The target is large ribosomal subunit protein uL11B/uL11C from Bacillus cereus.

Target sequence: MAKKVLKVVKIQLPAGKANPAPPVGTVLGPTGVNIMMVCKEYNALTQGQAGMIIPAEITIYEDRSFSMKIKTAPVAELLKREAGISKGSGEPNKSKIGSITEEKLREIAEYKFPDMNAASVEAAMRTIEGTARSMGITVQK

Starting nanobody, numbered sequentially along the chain: QLQLVESGGGLVQAGGSMRLSCAASRNVELWELGWHRQAPGKQRELVAKIHDRQTWYADSVKGRFTISRDNTKNTVYLQMNSLKVEDTAVYYCAALEPQPFKFYWGQGTQVTVSS

Predicted structure:
């Protein structure tokens, strides 16, 4: 018999940096889950991904146990790291603040593909390229 | 730097099984590891990947292929069962270094499934 789900919570934190303080404690407190144990599991699962913001989906069951699924890093975060910048352009249509190669775009797409609703890696590439343009990052063909 | 060396490929009859191995030249315990394949005349496709204990499989191989890893040997495996002619491709091992987010690729190993 499957455990009954009490709640599903989505959080997005710096890898390895989960702790019970806000915003984690604020989101998880009402659920009755052991917040420290959630933080320890998140940090263990994101070990080695320091410097990235990693989304997690936390399923909390009626017995206050939980399970966790780590998702791939957000596209914007990956693009910033590949282009060597810390933030997107403040004036995206006026300034180009970095670039990535088409090969790197494909690699990002292959990494993201399991979490994207795209028919192919090529379709995922087009979506990610659109995000790159909105951030002021050019794709070199 | 990292080198990846695939092994275990070859010729197998349809319905058969084969296990691919990919040895990394250094510790990859915290890295995402995966298998890709490229059939003649087609684009490279992601087959399976593993990060820690989380796995993902392409629909075309789900239920037939299993990815696993042995961190003491810095090795990732692809167990391929119920092989089909359509599985014929060069299979590439890939490892993703999370910081600075860099992919490393093996040279590939040929898998040929005969009818």
């Amino acid at each position: 018999m499957a455990k009954k789900v009490l709640k599903v919570v989505k959080i997005q934190l710096p890898a390895g940096k989960a702790n019970p303080a806000p915003p984690v404690g604020t989101v998880l407190g009402p659920t009755g889950v052991n917040i420290m144990m959630v933080c320890k599991e998140y940090n263990a699962l994101t070990q080695g991904q320091a410097g990235m913001i990693i989304p997690a989906e936390i399923t909390i069951y009626e017995d206050r146990s939980f399970s966790m699924k780590i998702k791939t890093a957000p596209v914007a975060e990956l693009l910033k790291r590949e282009a060597g910048i810390s933030k997107g352009s403040g004036e995206p249509n006026k300034s180009k603040i970095g670039s990535i190669t088409e090969e790197k775009l494909r690699e990002i797409a292959e990494y993201k593909f399991p979490d994207m609703n795209a028919a192919s890696v090529e379709a995922a590439m087009r979506t990610i390229e659109g995000t790159a343009r909105s951030m002021g990052i050019t794709v070199q063909k | 730097q990292l080198q990846l060396v695939e092994s275990g490929g070859g010729l197998v009859q349809a319905g058969g099984s084969m296990r691919l191995s990919c040895a990394a030249s250094r510790n990859v315990e915290l890295w995402e590891l995966g298998w890709h394949r490229q059939a003649p005349g087609k684009q490279r496709e992601l087959v399976a990947k593993i990060h820690d204990r989380q796995t993902w499989y392409a629909d075309s191989v789900k239920g037939r292929f299993t990815i696993s890893r042995d961190n003491t040997k810095n090795t990732v495996y692809l167990q391929m069962n119920s092989l089909k002619v359509e599985d014929t491709a060069v299979y590439y091992c890939a490892a993703l270094e999370p910081q600075p987010f860099k992919f490393y690729w093996g040279q590939g190993t040929q898998v040929t499934v005969s009818s």

All structures and effects on binding described here come from computed models of the complex, not from measurements.

The first step is F103L, in the binder's CDR3, and predicted affinity decreases. Phe103 lies against the target's Glu107 and Tyr111, one helical turn apart, and with leucine there the complex can no longer be modelled with confidence. Leucine is still hydrophobic, so the missing ingredient is probably the reach or flat face of the ring. The starting design remains the running best.

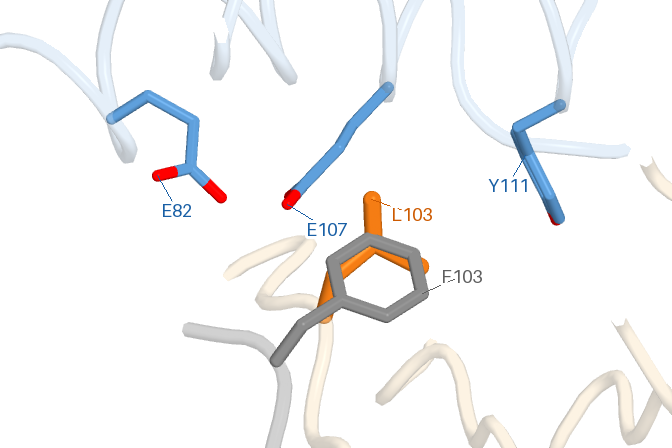
F103L, with the old side chain in gray, the new one in orange, and target residues Glu82, Glu107 and Tyr111 in blue. Here and below, any dashes link polar atoms that lie close in one sampled model; only those that persist from model to model count as bonds in the text.

K49Y, in CDR2, gives a poorer predicted binder. The binder's Lys49 hydrogen bonds to the backbone of target Tyr111 and rests against target Pro114, while the tyrosine variant has no reliable placement. A flexible chain ending in an amine is good at reaching backbone carbonyls, and a rigid, bulky ring presumably cannot copy that geometry. Lysine stays.

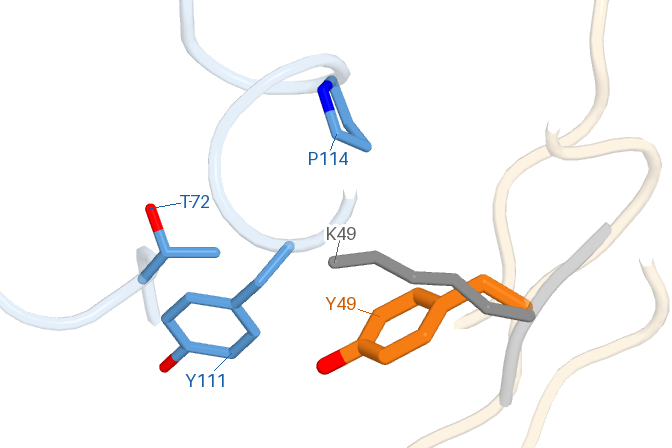
K49Y laid onto the earlier design's pose, beside target Thr72, Tyr111 and Pro114.

Back in CDR3, F101N is disfavored by the calculation. Phe101 sits among the target's Met52, Leu78, Glu82 and Tyr111, bridging residues that are far apart in sequence. The asparagine variant yields no trustworthy complex to inspect, but a small polar amide would be expected to leave much of that nonpolar surface uncovered. The change is dropped.

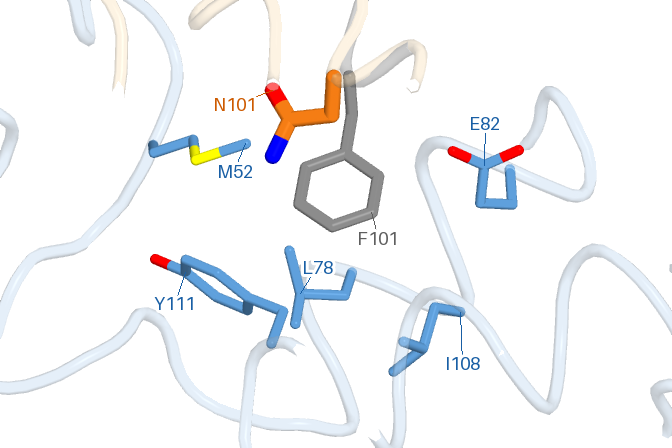
F101N superimposed on the earlier pose, among target Met52, Leu78, Glu82, Ile108 and Tyr111.

With H51L, in CDR2, predicted affinity is essentially unchanged. His51 leans on Gln49 in a target loop, and leucine only grazes that residue. Since loosening the contact costs so little, it probably contributes little. The running best keeps its histidine.

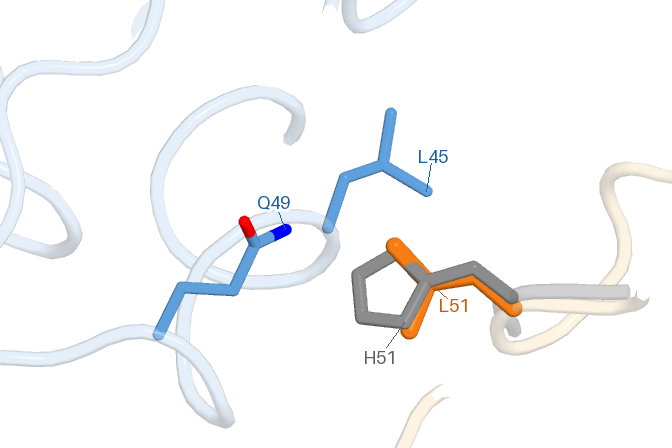
H51L next to target Leu45 and Gln49.

The next step, W56L, is a predicted loss. Trp56 in CDR2 covers the target's Phe113 and Pro114, and once it becomes leucine the model is unsure how the two proteins meet. Both phenylalanine and proline pair well with a broad aromatic face, which a smaller, branched side chain seems unable to replace. Tryptophan is retained.

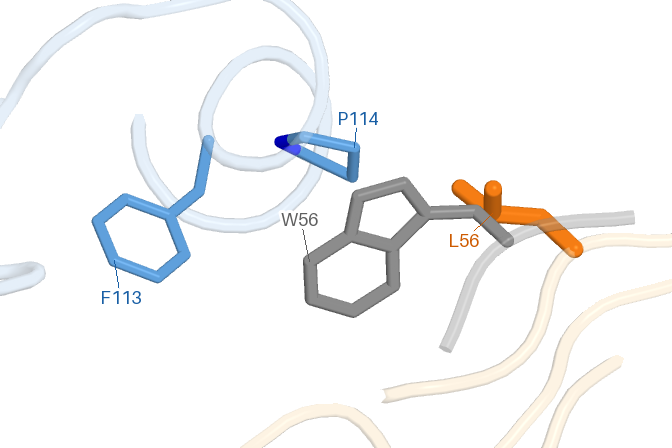
W56L with target Phe113 and Pro114.

The F101D variant is predicted to bind worse. The ring that touches target Met52, Leu78, Glu82 and Tyr111 is gone, and no dependable binding mode emerges. Aspartate would bring a negative charge close to Glu82, which may add a penalty. Neutral asparagine also loses here, though, so the simpler explanation for both is the loss of a large hydrophobic group. Phe101 stays.

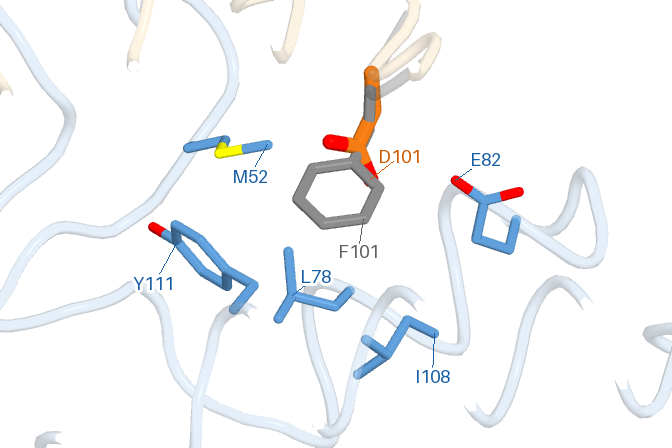
F101D laid onto the earlier pose, surrounded by target Met52, Leu78, Glu82, Ile108 and Tyr111.

H51F lowers predicted affinity. Histidine contacts target Gln49, whereas the phenylalanine variant cannot be placed with any certainty. Leucine is tolerated at this binder position, so losing polarity is unlikely to be the whole problem. More plausibly, the larger ring fits poorly beside the target loop. The starting design is still the running best.

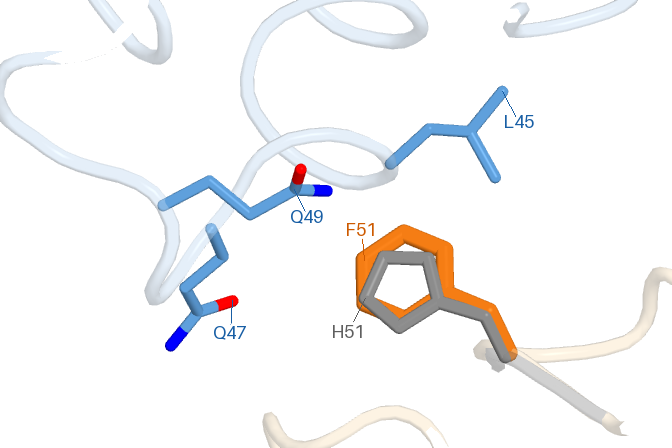
H51F superimposed on the earlier pose, near target Leu45, Gln47 and Gln49.

F103Y makes a better predicted binder. Where phenylalanine contacts target Glu107 and Tyr111, tyrosine's packing is with Glu107, so the contacts alone do not explain the gain. A reasonable guess is that tyrosine preserves the ring that leucine lacks, while its hydroxyl suits the polar surroundings on this helix. F103Y is carried forward into the running best.

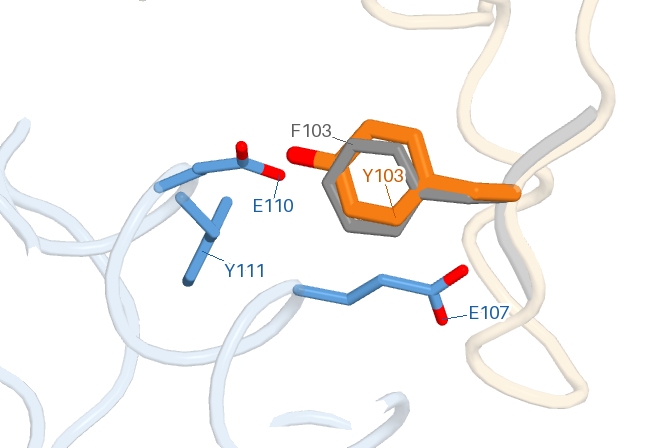
F103Y alongside target Glu107, Glu110 and Tyr111.

On that background, W56H produces a large predicted loss. Tryptophan's contacts with target Phe113 and Pro114 give way to a complex too uncertain to interpret. Histidine is aromatic, but it is smaller and much more polar. Taken with the leucine result, this suggests that the patch needs a wide nonpolar surface, and that neither a small ring nor an aliphatic group supplies enough. Trp56 is kept.

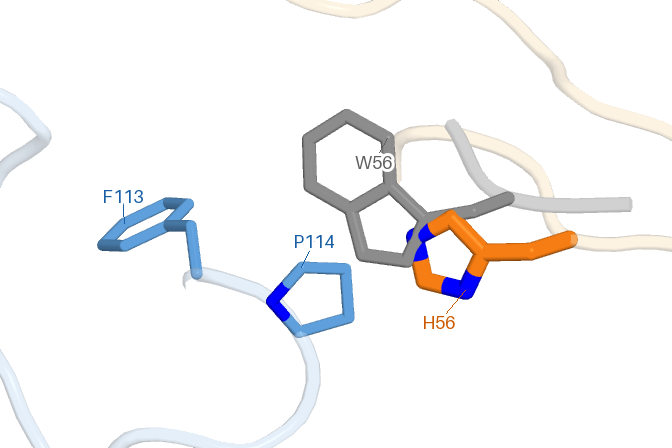
W56H beside target Phe113 and Pro114.

With P98L, in CDR3, predicted affinity increases sharply. Pro98 touches the target loop at Gly48 and Gln49. Leucine gives up Gly48, holds on to Gln49 and reaches target Tyr111, linking the loop to the helix. Elsewhere, binder Leu46 gains packing against target Phe113, binder Lys49 adds a hydrogen bond to the backbone of target Glu110, and binder Gln54 settles back against target Ile70.

A nonpolar side chain against the Tyr111 ring is a likely source of the gain. Removing proline's backbone constraint may also let the whole nanobody seat better, which would account for the effects outside CDR3. The running best is now F103Y+P98L.

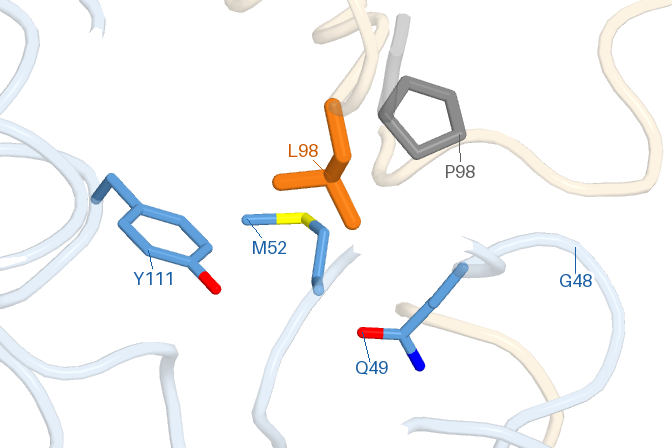
P98L with target Gly48, Gln49, Met52 and Tyr111.

H51L comes up again in this new setting, and the calculation is indifferent to it. Histidine's packing against target Gln49 is replaced by glancing contacts with target Leu45 and Gln49, and binder Gln99 loses its contact with target Met52. A neutral result on two backgrounds supports the idea that the imidazole itself is dispensable. The change is not adopted.

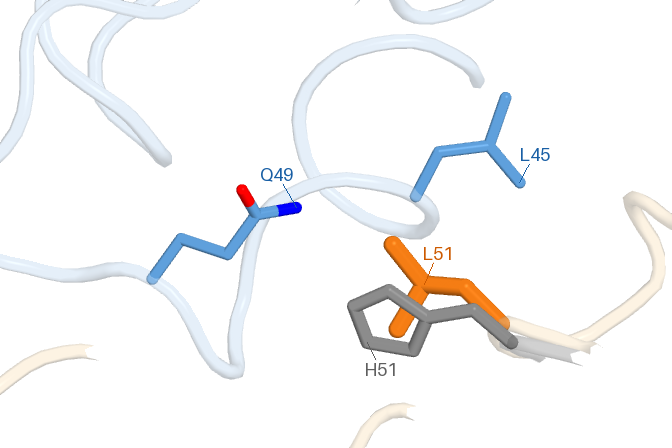
H51L shown with target Leu45 and Gln49.

L98V is predicted to bind about as well as the running best. The shorter valine no longer meets target Gln49 but still lies against target Tyr111. That helps in interpreting the earlier gain: proline has Gln49 without Tyr111 and fares much worse than leucine, while valine has Tyr111 without Gln49 and keeps pace. The tyrosine contact, freedom from proline, or both appear to be what matters. Leu98 remains in place.

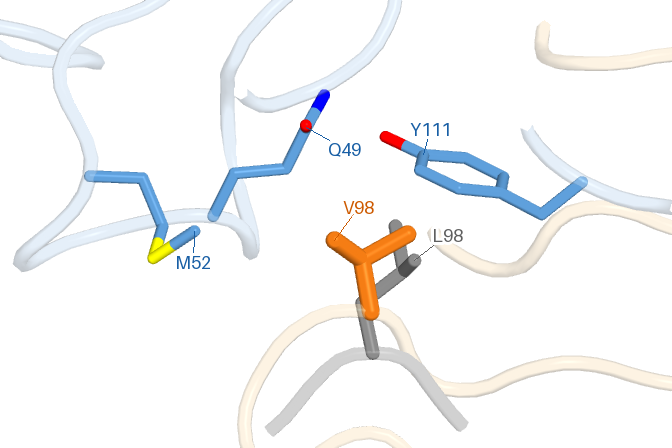
L98V near target Gln49, Met52 and Tyr111.

D52V, in CDR2, is favored by the calculation. Asp52 only skims Ala44 and Leu45 on a target helix, whereas valine makes proper contact with Leu45. These nonpolar side chains offer a carboxylate nothing in return for the water it would shed, so an uncharged, hydrophobic residue is probably the better match. The gain comes despite the loss of a backbone hydrogen bond from binder Phe101 to target Lys104. The running best becomes F103Y+P98L+D52V.

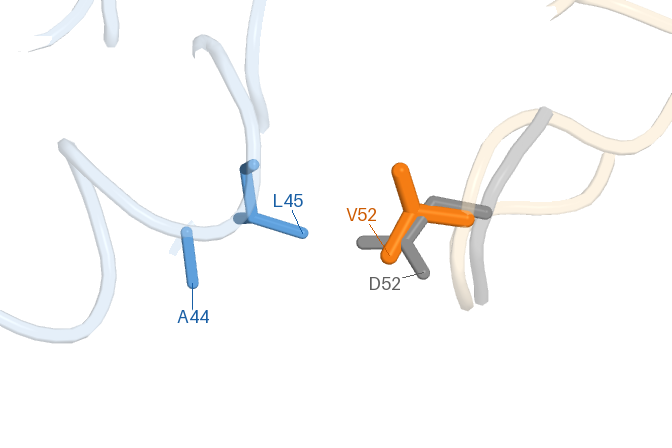
D52V next to target Ala44 and Leu45.

After E32V, in CDR1, predicted affinity decreases. At this stage Glu32 makes only marginal contact with target Tyr111, and so does valine, so the direct contacts offer no explanation.

The differences lie elsewhere. Binder Lys49 loses its hydrogen bond to the backbone of target Glu110, and binder Gln99 loses its bond to target Arg81. Binder Leu46 shifts from target Phe113 to Pro114, and the backbone bond from binder Phe101 to target Lys104 returns. Glu32 may therefore help indirectly, by holding nearby binder side chains in position. The glutamate is kept.

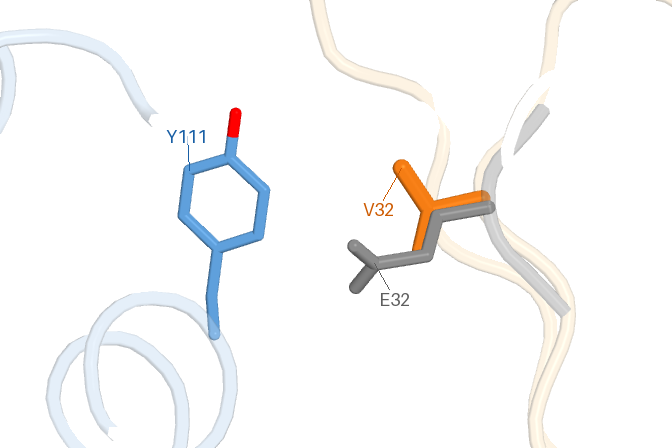
E32V beside target Tyr111.

V52A leaves predicted affinity about where it is. Alanine contacts target Leu45 just as valine does, despite being smaller. This suggests that the benefit at binder position 52 comes more from removing aspartate than from adding hydrophobic bulk. The running best keeps valine.

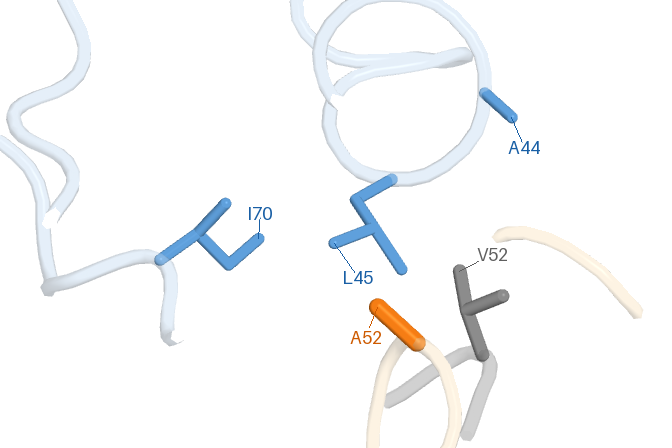
V52A with target Ala44, Leu45 and Ile70.

Q99Y, in CDR3, is neither a predicted gain nor a loss. Gln99 rests against target Gln49 and hydrogen bonds to target Arg81, while tyrosine instead packs against the target's Met52 and Arg81. Around it, binder Glu32 closes in on target Tyr111, binder His51 gains a hydrogen bond to the backbone of target Leu45, and binder Leu46 trades target Phe113 for Pro114. The new interactions seem to be worth about as much as the old ones, and Gln99 stays.

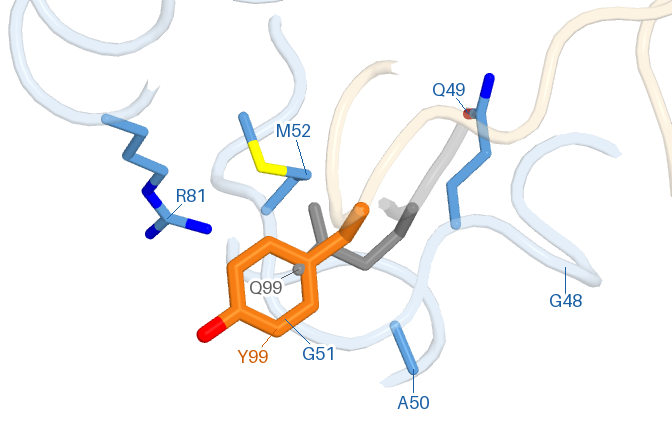
Q99Y among target Gly48, Gln49, Ala50, Gly51, Met52 and Arg81.

The best design overall is D52V+P98L+F103Y. It is a far better predicted binder than the starting nanobody, and its interface is modelled with confidence.

Final sequence: QLQLVESGGGLVQAGGSMRLSCAASRNVELWELGWHRQAPGKQRELVAKIHVRQTWYADSVKGRFTISRDNTKNTVYLQMNSLKVEDTAVYYCAALELQPFKYYWGQGTQVTVSS

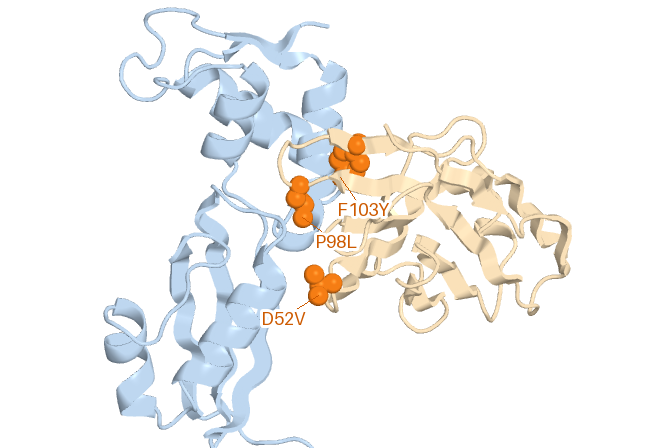
The whole final complex, with the target in pale blue, the binder in pale orange and the side chains that differ from the start as orange spheres.

For this target, the predictions favor a binder that covers the helical surface from Glu107 to Pro114 with aromatic and aliphatic side chains, especially around target Tyr111. Binder position 56 does best with tryptophan over target Phe113 and Pro114. Position 101 favors phenylalanine, which ends up among the target's Leu78, Glu82, Lys104, Glu107, Ile108 and Tyr111. Position 103 favors a ring, preferably tyrosine, which in the final model lies against target Glu107 and hydrogen bonds to the Tyr111 backbone. Leucine or valine suits position 98 against the same tyrosine, and valine or alanine suits position 52 against target Leu45.

Among the polar residues, the calculation prefers to keep binder Lys49, which bonds to the backbone of target Glu110 and Tyr111, and binder Glu32, whose role appears indirect. The final model also has salt bridges from binder Arg44 to target Glu110 and from binder Arg53 to target Glu41, plus hydrogen bonds from binder Gln54 to the target Ile70 backbone and from binder Trp105 to target Glu107, although no step tests these.

There is some latitude in the binder for leucine at 51 and tyrosine at 99. The predictions disfavor smaller replacements for the aromatics at 56, 101 and 103, as well as tyrosine at 49, phenylalanine at 51, aspartate at 52, proline at 98 and valine at 32.